Mutating an antibody Fv against a Hippea MIP18 family-like protein

The target is the MIP18 family-like domain-containing protein from Hippea: MITKDVILDKLKEIYEPCAPIIDIVRMGMIEDIEIEDNNVKVFLILTTPNCPAKFKMIKTVEGKLREMDGIGNVEVIVLDKKWSPDKLSEEDKRRLGFI

The starting Fv, numbered sequentially along each chain, is: VH: QVQLPESGPRLVKPSETLSLTCSVSGESESIDDSWLTWIRQHPGKGLEWIGNIQYSDIILYSPSLKTRLTISIDTSKNQFYLRLNSATAADTAVYYCARNTVEDDEELDTDEPEIVWGQGTTVTVSS VL: DIVMTQSPLSLPVTPGEPASISCRSSQSSPADDDDIMLDWYLQKPGQSPQLLIYLTSIRYSGVPDRFSGSGSGTYFTLKISRVEAEDVGVYYCMQYLFFRYTFGQGTKVEIK

Co-folded model of the target and the binder:
Amino acid sequence: MITKDVILDKLKEIYEPCAPIIDIVRMGMIEDIEIEDNNVKVFLILTTPNCPAKFKMIKTVEGKLREMDGIGNVEVIVLDKKWSPDKLSEEDKRRLGFI
Amino acid sequence: QVQLPESGPRLVKPSETLSLTCSVSGESESIDDSWLTWIRQHPGKGLEWIGNIQYSDIILYSPSLKTRLTISIDTSKNQFYLRLNSATAADTAVYYCARNTVEDDEELDTDEPEIVWGQGTTVTVSS
Amino acid sequence: DIVMTQSPLSLPVTPGEPASISCRSSQSSPADDDDIMLDWYLQKPGQSPQLLIYLTSIRYSGVPDRFSGSGSGTYFTLKISRVEAEDVGVYYCMQYLFFRYTFGQGTKVEIK
């Protein structure tokens, strides 16, 4: 059964290129996940304005989710929304040098 | 076309504050969505990252300069600032500002960056 | 803190011959990915730096195809298949990691 938690666990295998020790879920890059039947839509926020790796990130997320058994259609949507370090845990803020 | 003229005093006395302004022009959009960077180059030496600001409030400084360094932005003026306190001769350099943008052409499906550097301004710290 | 180490620091070349510049990052990545934000810049005498290669291997628009980049993990290479006179200057690698830029020391390429 494809659930939001199962999708999030899979996404934790993907690391942020600018901070490759912290996965994209812990980075707060996943704004929302919509699931209808086994079709999945992931709403993504990039940490860096005008990120040159946007297309590669979309492909990485799509590819990772398409590995899952029983997955239907996968769509990744990059939102025009500002990322903030406030999305990080206090520990991760320290690891990245924000505090 | 984006332009990044740097301005400020070219001669600074030791112990005084080095202050520079980068004026960002040519884009119709606000700079608060920008990735703006200060870089310097000492005479005959390589490039040194000083610090940057992203989204108008995510600021990081070079560890070696952090205790003397302030980077700030005024989005209403499209200006990006550098202040370096307690200047010494070791701060003599060409100072560049840079803006990273990505060409936002949905039809071409491209992520190619557009990095614009200012022309650089030489600051001399001398008595 | 990240250190980028370039080799060689000085590279005298004869026009028409190949050239190769390496860059090593002190920060290893635990993830195997090809999304490493590693750029190569050329600074010609008296000019601001200009972008040649981004994301390790992607040639910037207008850059001649004699330039190529490669690498993964902590080791990266810029190659010029046939050096031309206008290629003289200082080449820098630059990594964007942990929300900051780190430059290599530069490699001065000059005609011998």
């Amino acid at each position: 059964m494809i659930t939001k938690d199962v999708i999030l666990d899979k996404l934790k295998e993907i690391y942020e290129p600018c901070a490759p020790i912290i996965d994209i879920v812990r980075m707060g890059m996943i704004e929302d996940i919509e699931i209808e039947d086994n079709n999945v839509k992931v709403f993504l926020i990039l940490t860096t304005p005008n990120c040159p790796a946007k297309f590669k990130m979309i492909k990485t997320v799509e590819g990772k989710l398409r590995e899952m058994d029983g997955i239907g259609n996968v769509e990744v949507i990059v939102l025009d929304k500002k990322w903030s370090p406030d999305k990080l845990s206090e520990e991760d803020k320290r690891r990245l040098g924000f505090i | 076309q984006v332009q990044l003229p740097e301005s400020g005093p070219r001669l600074v006395k030791p112990s005084e504050t080095l202050s520079l302004t980068c004026s960002v022009s040519g884009e119709s959009e606000s700079i608060d969505d920008s990735w703006l960077t200060w870089i310097r180059q000492h005479p005959g030496k390589g490039l040194e990252w000083i610090g940057n600001i992203q989204y108008s409030d995510i600021i990081l400084y070079s560890p070696s300069l952090k205790t003397r360094l302030t980077i700030s932005i005024d989005t209403s003026k499209n200006q990006f600032y550098l202040r370096l306190n307690s200047a010494t001769a070791a701060d003599t350099a060409v100072y560049y500002c840079a803006r990273n943008t990505v060409e936002d052409d949905e039809e071409l499906d491209t992520d190619e960056p557009e990095i614009v550097w200012g022309q650089g301004t030489t600051v001399t710290v001398s008595s | 803190d990240i250190v980028m180490t370039q080799s060689p620091l000085s590279l005298p070349v004869t026009p028409g011959e190949p050239a190769s510049i390496s860059c090593r990052s002190s920060q290893s990545s635990p993830a195997d990915d090809d999304d490493i934000m590693l750029d190569w810049y050329l600074q010609k005498p008296g000019q601001s730096p200009q972008l040649l290669i981004y994301l390790t291997s992607i040639r910037y628009s207008g850059v001649p195809d004699r330039f190529s980049g490669s690498g993964s993990g902590t080791y990266f290479t810029l190659k010029i298949s046939r050096v031309e006179a206008e290629d003289v200057g200082v080449y820098y690698c630059m990594q964007y990691l942990f929300f900051r830029y780190t430059f290599g020391q530069g490699t001065k390429v000059e005609i011998k």

All structures and binding outcomes here are computed predictions, with no experiments behind them.

Our calculations indicate that the first mutant, heavy D111->A in CDR-H3, favors complex formation with the target. The aspartate lies against target K54 and F55 without forming a salt bridge, whereas the alanine rests on target P52 and F55. Nearby, heavy D104 now pairs with target K54 and touches F55, and heavy D109 reaches target K59. A small nonpolar residue probably suits this proline and aromatic ring while letting other loop residues meet the lysines. This mutant becomes the incumbent, the best design so far.

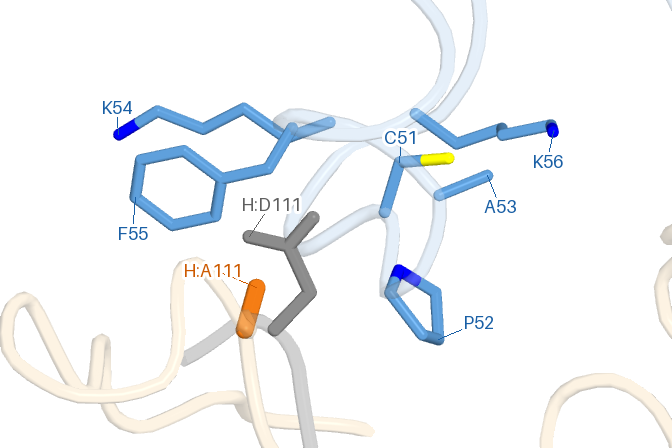
Heavy D111->A near target P52, K54 and F55, with the old side chain gray, the new one orange and target residues blue. These views use one predicted model apiece and draw its polar contacts as dashes; some don't hold up in repeat predictions, and the text doesn't count them.

Heavy W35->V, in CDR-H1, is predicted to enhance affinity. The tryptophan leans on target T48, while the much smaller valine contacts P49 and N50 instead. Heavy Q54 now packs against target T48 and hydrogen bonds to it and to the T47 backbone, although heavy N100 loses a backbone hydrogen bond with target N50. Removing the bulky ring plausibly lets the glutamine settle against the target loop. The new incumbent carries both heavy A111 and heavy V35.

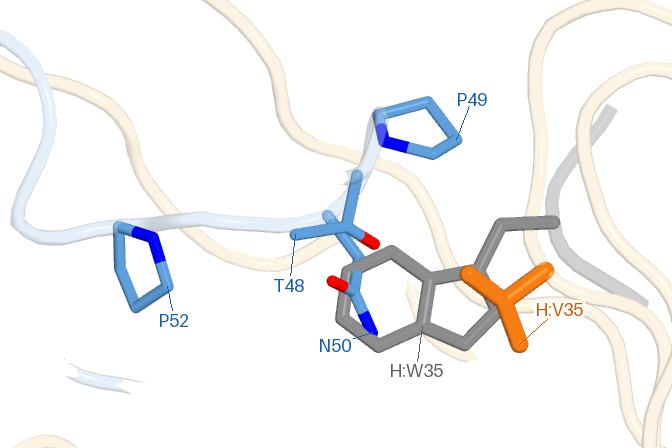
Heavy W35->V beside target T48, P49 and N50.

For light M37->I, in CDR-L1, the computed effect on binding is unfavorable. Methionine packs against target P17, which isoleucine only grazes, and heavy V102 loses contact with target C51. Both side chains are hydrophobic, so the likely difference is shape: a shorter, branched residue cannot reach as far. The methionine stays.

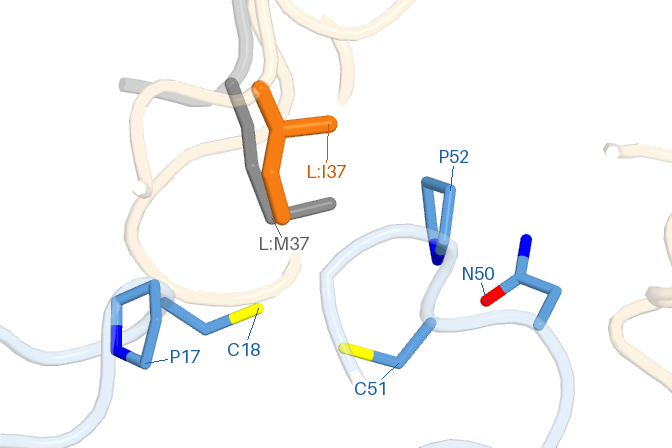
Light M37->I near target P17 and C51.

As a variant of the incumbent, light L97->K in CDR-L3 is a weaker predicted binder. Both residues touch target P20, but light Y101 loses its hydrogen bond to target N50, and heavy A111 loses a contact with target K54 that it has in the incumbent. A proline ring offers nothing to pair with a positive charge, which may explain why leucine does better and is kept.

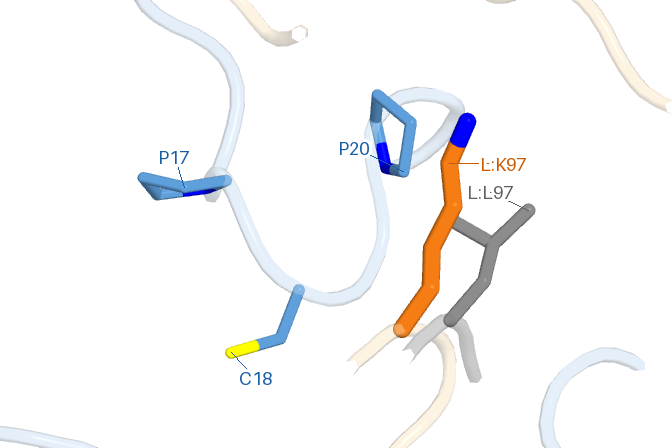
Light L97->K next to target P17, C18 and P20.

With heavy A111->L, modelled binding is worse. Leucine keeps the contacts with target K54 and F55 but gives up P52. Farther away, heavy Q54 lets go of target T48 and heavy V35 leaves target N50. New hydrogen bonds from heavy D33 and S34 to target N50, and a salt bridge from heavy D33 to target K82, do not compensate. Alanine has now outdone both a charged residue and a larger hydrophobic one, suggesting that small size matters here, and it remains.

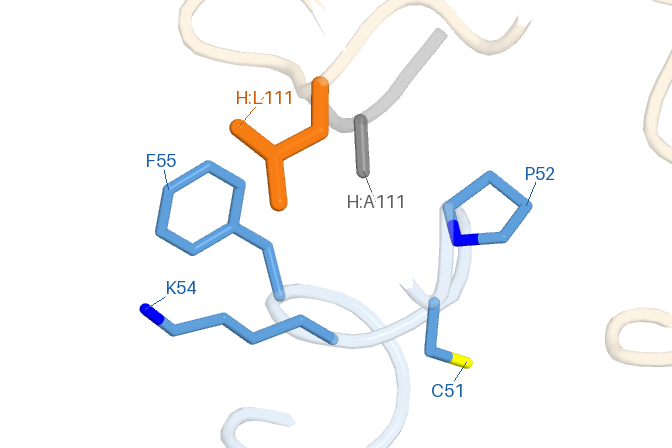
Heavy A111->L near target P52, K54 and F55.

Following heavy I58->D, in CDR-H2, predicted binding is essentially unaltered. Isoleucine covers target W83, P85 and F98, whereas aspartate touches only P85. Meanwhile heavy D33 gains a salt bridge to target K82. That gain may offset the lost packing, or the packing may simply contribute little. With no clear advantage, the mutation is not carried forward.

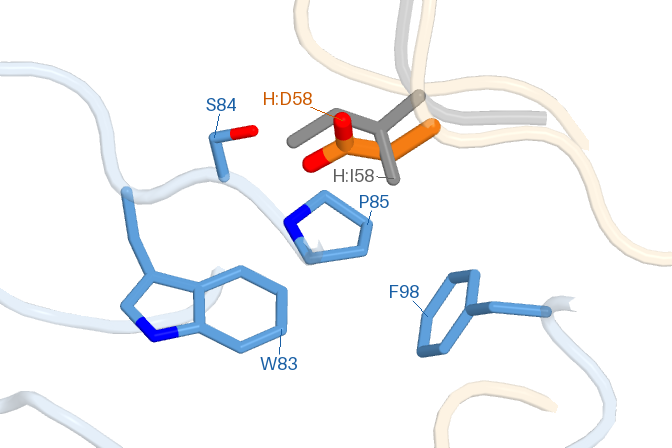
Heavy I58->D beside target W83, P85 and F98.

The calculations suggest that heavy I58->M disfavors complex formation. Methionine touches the same target residues as isoleucine, so its own contacts do not explain the result. Elsewhere, heavy Q54 loses its hydrogen bond and packing with target T48, and heavy V35 loses target N50, while backbone hydrogen bonds appear between heavy D33 and target N50 and between light D34 and target K56. The same losses accompany leucine at heavy 111, hinting that this grip on the target loop matters. Isoleucine is retained.

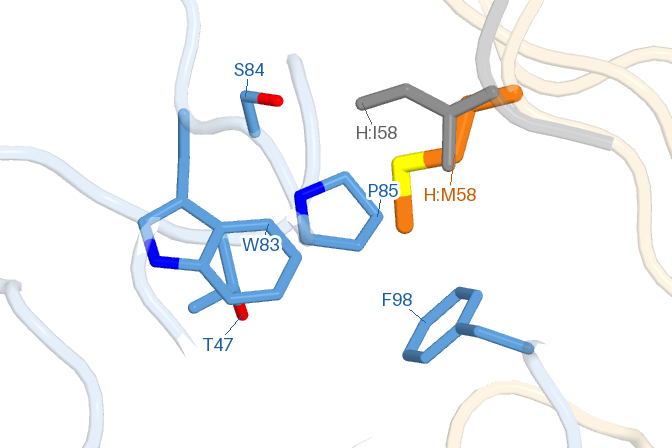
Heavy I58->M near target T47, W83, P85 and F98.

Light Y54->D, a framework mutation, is expected to reduce affinity. The tyrosine ring packs against target P52, but the short aspartate hardly reaches it, and heavy P113 loses the same proline. Aromatic faces pack well against proline rings, and a carboxylate is probably a poor substitute. The incumbent stands.

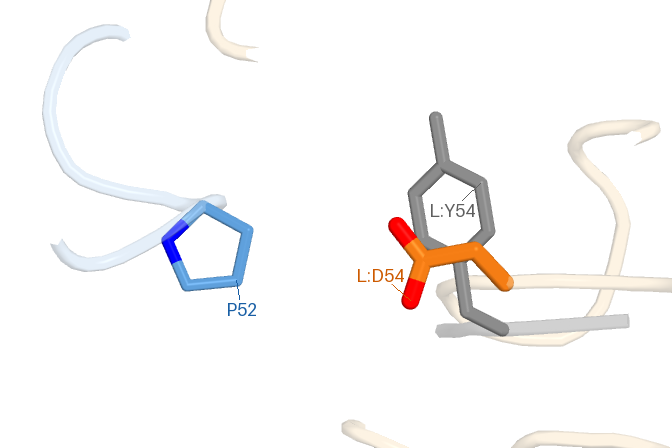
Light Y54->D beside target P52.

The predicted effect of light F98->Y, in CDR-L3, is unfavorable. Tyrosine preserves the backbone-to-backbone hydrogen bond with target C18 and the packing on A19, I21 and L96, and even adds P20. However, heavy I58, V102 and A111 lose target F98, C51 and K54, respectively. The added hydroxyl may sit poorly in this nonpolar patch and shift the Fv, though the local contacts show no obvious defect. Phenylalanine stays.

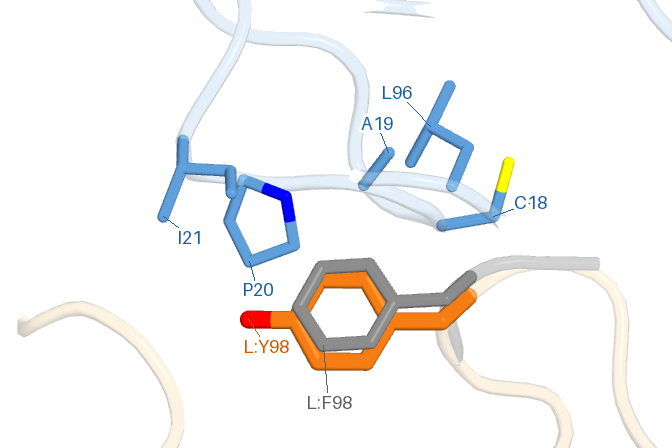
Light F98->Y among target C18, A19, P20, I21 and L96.

Light F99->L, at the next position, makes a weaker binder than the incumbent in the model. Phenylalanine spans target C18, M27, T47, W83 and F98. Leucine holds on to T47, W83 and F98 but misses the sulfur-containing C18 and M27. It appears too small to fill this largely hydrophobic pocket, and the mutation is dropped.

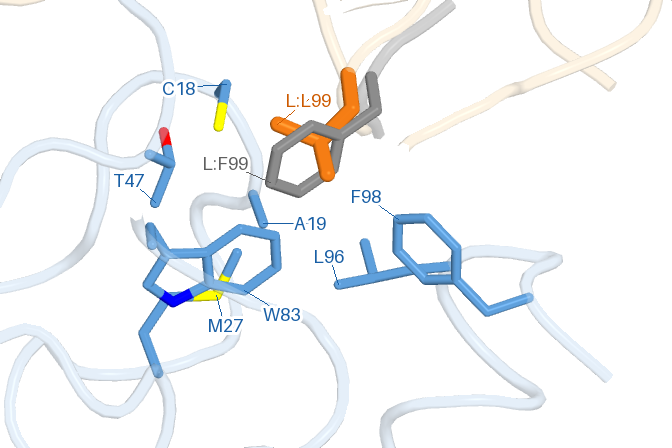
Light F99->L among target C18, M27, T47, W83 and F98.

With light Y96->Q, also in CDR-L3, computed binding is about the same. Tyrosine touches target C18 and T48, while glutamine keeps only C18, and light F99 loses contact with target W83. An aromatic ring therefore seems dispensable at light 96, but the change offers no benefit and the incumbent keeps its tyrosine.

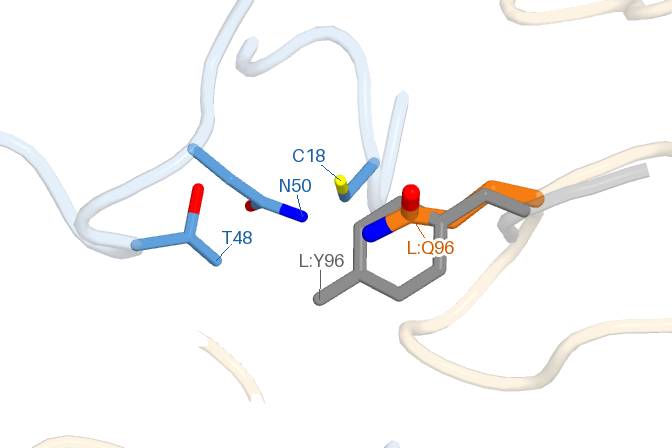
Light Y96->Q near target C18, T48 and N50.

Following light Y54->M, predicted binding is sharply reduced. Like aspartate, methionine only brushes target P52. In addition, heavy V102 loses that proline, heavy A111 loses target K54, and light Y101 no longer hydrogen bonds to target N50. Since an uncharged, hydrophobic replacement also fares badly, the likely requirement is the tyrosine's broad ring. The wider disruption may explain the larger drop, and tyrosine stays.

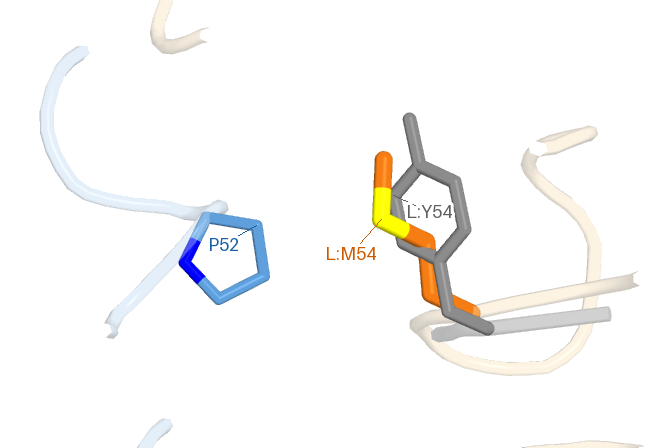
Light Y54->M beside target P52.

By our calculations, heavy Q54->F in CDR-H2 disfavors complex formation. Glutamine hydrogen bonds to target T48 and the T47 backbone and packs on T48 and P49, whereas phenylalanine keeps only P49. Heavy Y55 also loses target T48, and heavy V35 and N100 lose target N50. New contacts, from heavy D33, heavy Y55 and light M37 to target N50, W83 and C51 respectively, fall short of making up for this. The threonines seem to need a polar partner, so glutamine is kept.

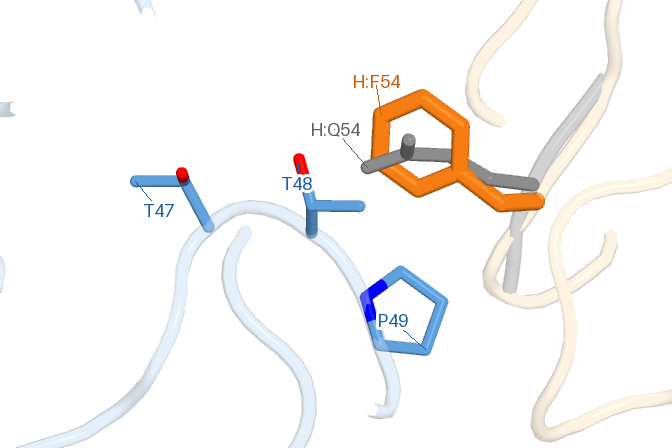
Heavy Q54->F beside target T47, T48 and P49.

Heavy T110->V, in CDR-H3, is predicted to be roughly neutral for affinity. Threonine just skims target F55, and the similarly shaped valine skims both F55 and P52. Heavy D33 gains the salt bridge to target K82, while heavy D109 loses target F55. This position is probably too peripheral for a swap of hydroxyl for methyl to matter, and the incumbent is unchanged.

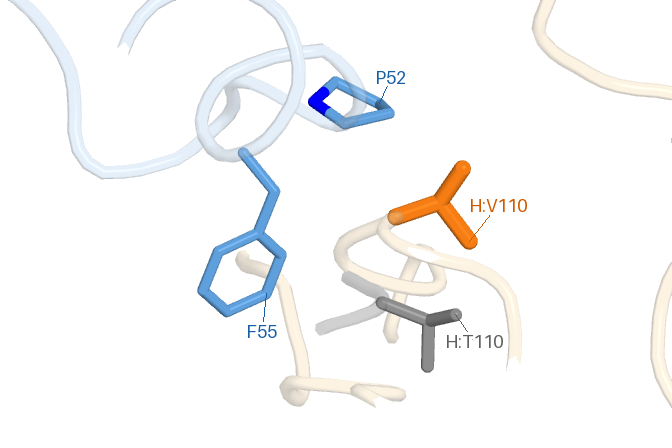
Heavy T110->V near target P52 and F55.

For light F99->V, the modelled effect on binding is unfavorable. Valine gives up all the packing that phenylalanine makes in the pocket, and instead forms a backbone hydrogen bond with target C18. Its neighbor, light F98, loses target A19 and L96, and heavy V102 loses target C51, although heavy K66 gains a hydrogen bond to the backbone of target G97. As with leucine, a smaller aliphatic residue appears to leave the pocket underfilled, and the mutation is not adopted.

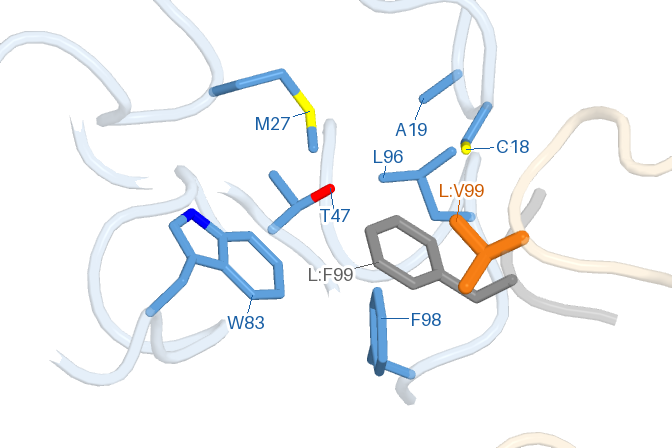
Light F99->V among target C18, M27, T47, W83 and F98.

The best design overall is heavy W35->V/D111->A, which has a confidently modelled interface and is predicted to bind far better than the starting Fv.

Its sequence is: VH: QVQLPESGPRLVKPSETLSLTCSVSGESESIDDSVLTWIRQHPGKGLEWIGNIQYSDIILYSPSLKTRLTISIDTSKNQFYLRLNSATAADTAVYYCARNTVEDDEELDTAEPEIVWGQGTTVTVSS VL: DIVMTQSPLSLPVTPGEPASISCRSSQSSPADDDDIMLDWYLQKPGQSPQLLIYLTSIRYSGVPDRFSGSGSGTYFTLKISRVEAEDVGVYYCMQYLFFRYTFGQGTKVEIK

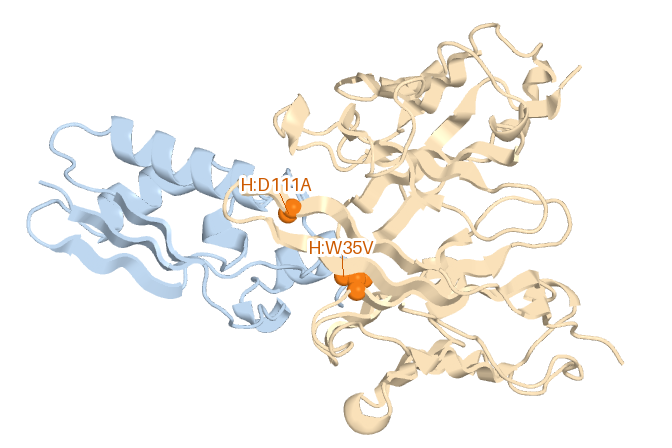
The final complex, with the target pale blue, the Fv pale orange and the side chains that differ from the start as orange spheres.

Against this target, the predictions favor a close fit around the loop from T47 to P52. That means valine rather than tryptophan at heavy 35, a hydrogen-bonding glutamine at heavy 54 for target T47 and T48, and tyrosine at light 54 against target P52. A small alanine suits heavy 111, with heavy D104 and D109 meeting target K54 and K59, although those salt bridges are not tested separately.

On the nonpolar surface, the predictions favor phenylalanine at light 99 for the pocket formed by target C18, M27, T47, W83 and F98, and another at light 98 against target A19, I21 and L96. Light L97 and M37 suit target P20 and P17, respectively. There is some latitude for glutamine at light 96, valine at heavy 110 and aspartate, though not methionine, at heavy 58.

The changes to avoid, by these predictions, are extra bulk at heavy 35 or 111, loss of the ring at light 54 or 99, a shorter branched residue at light 37, a positive charge at light 97, a hydroxyl on light 98, and anything that breaks the hold of heavy Q54 on the target's threonines.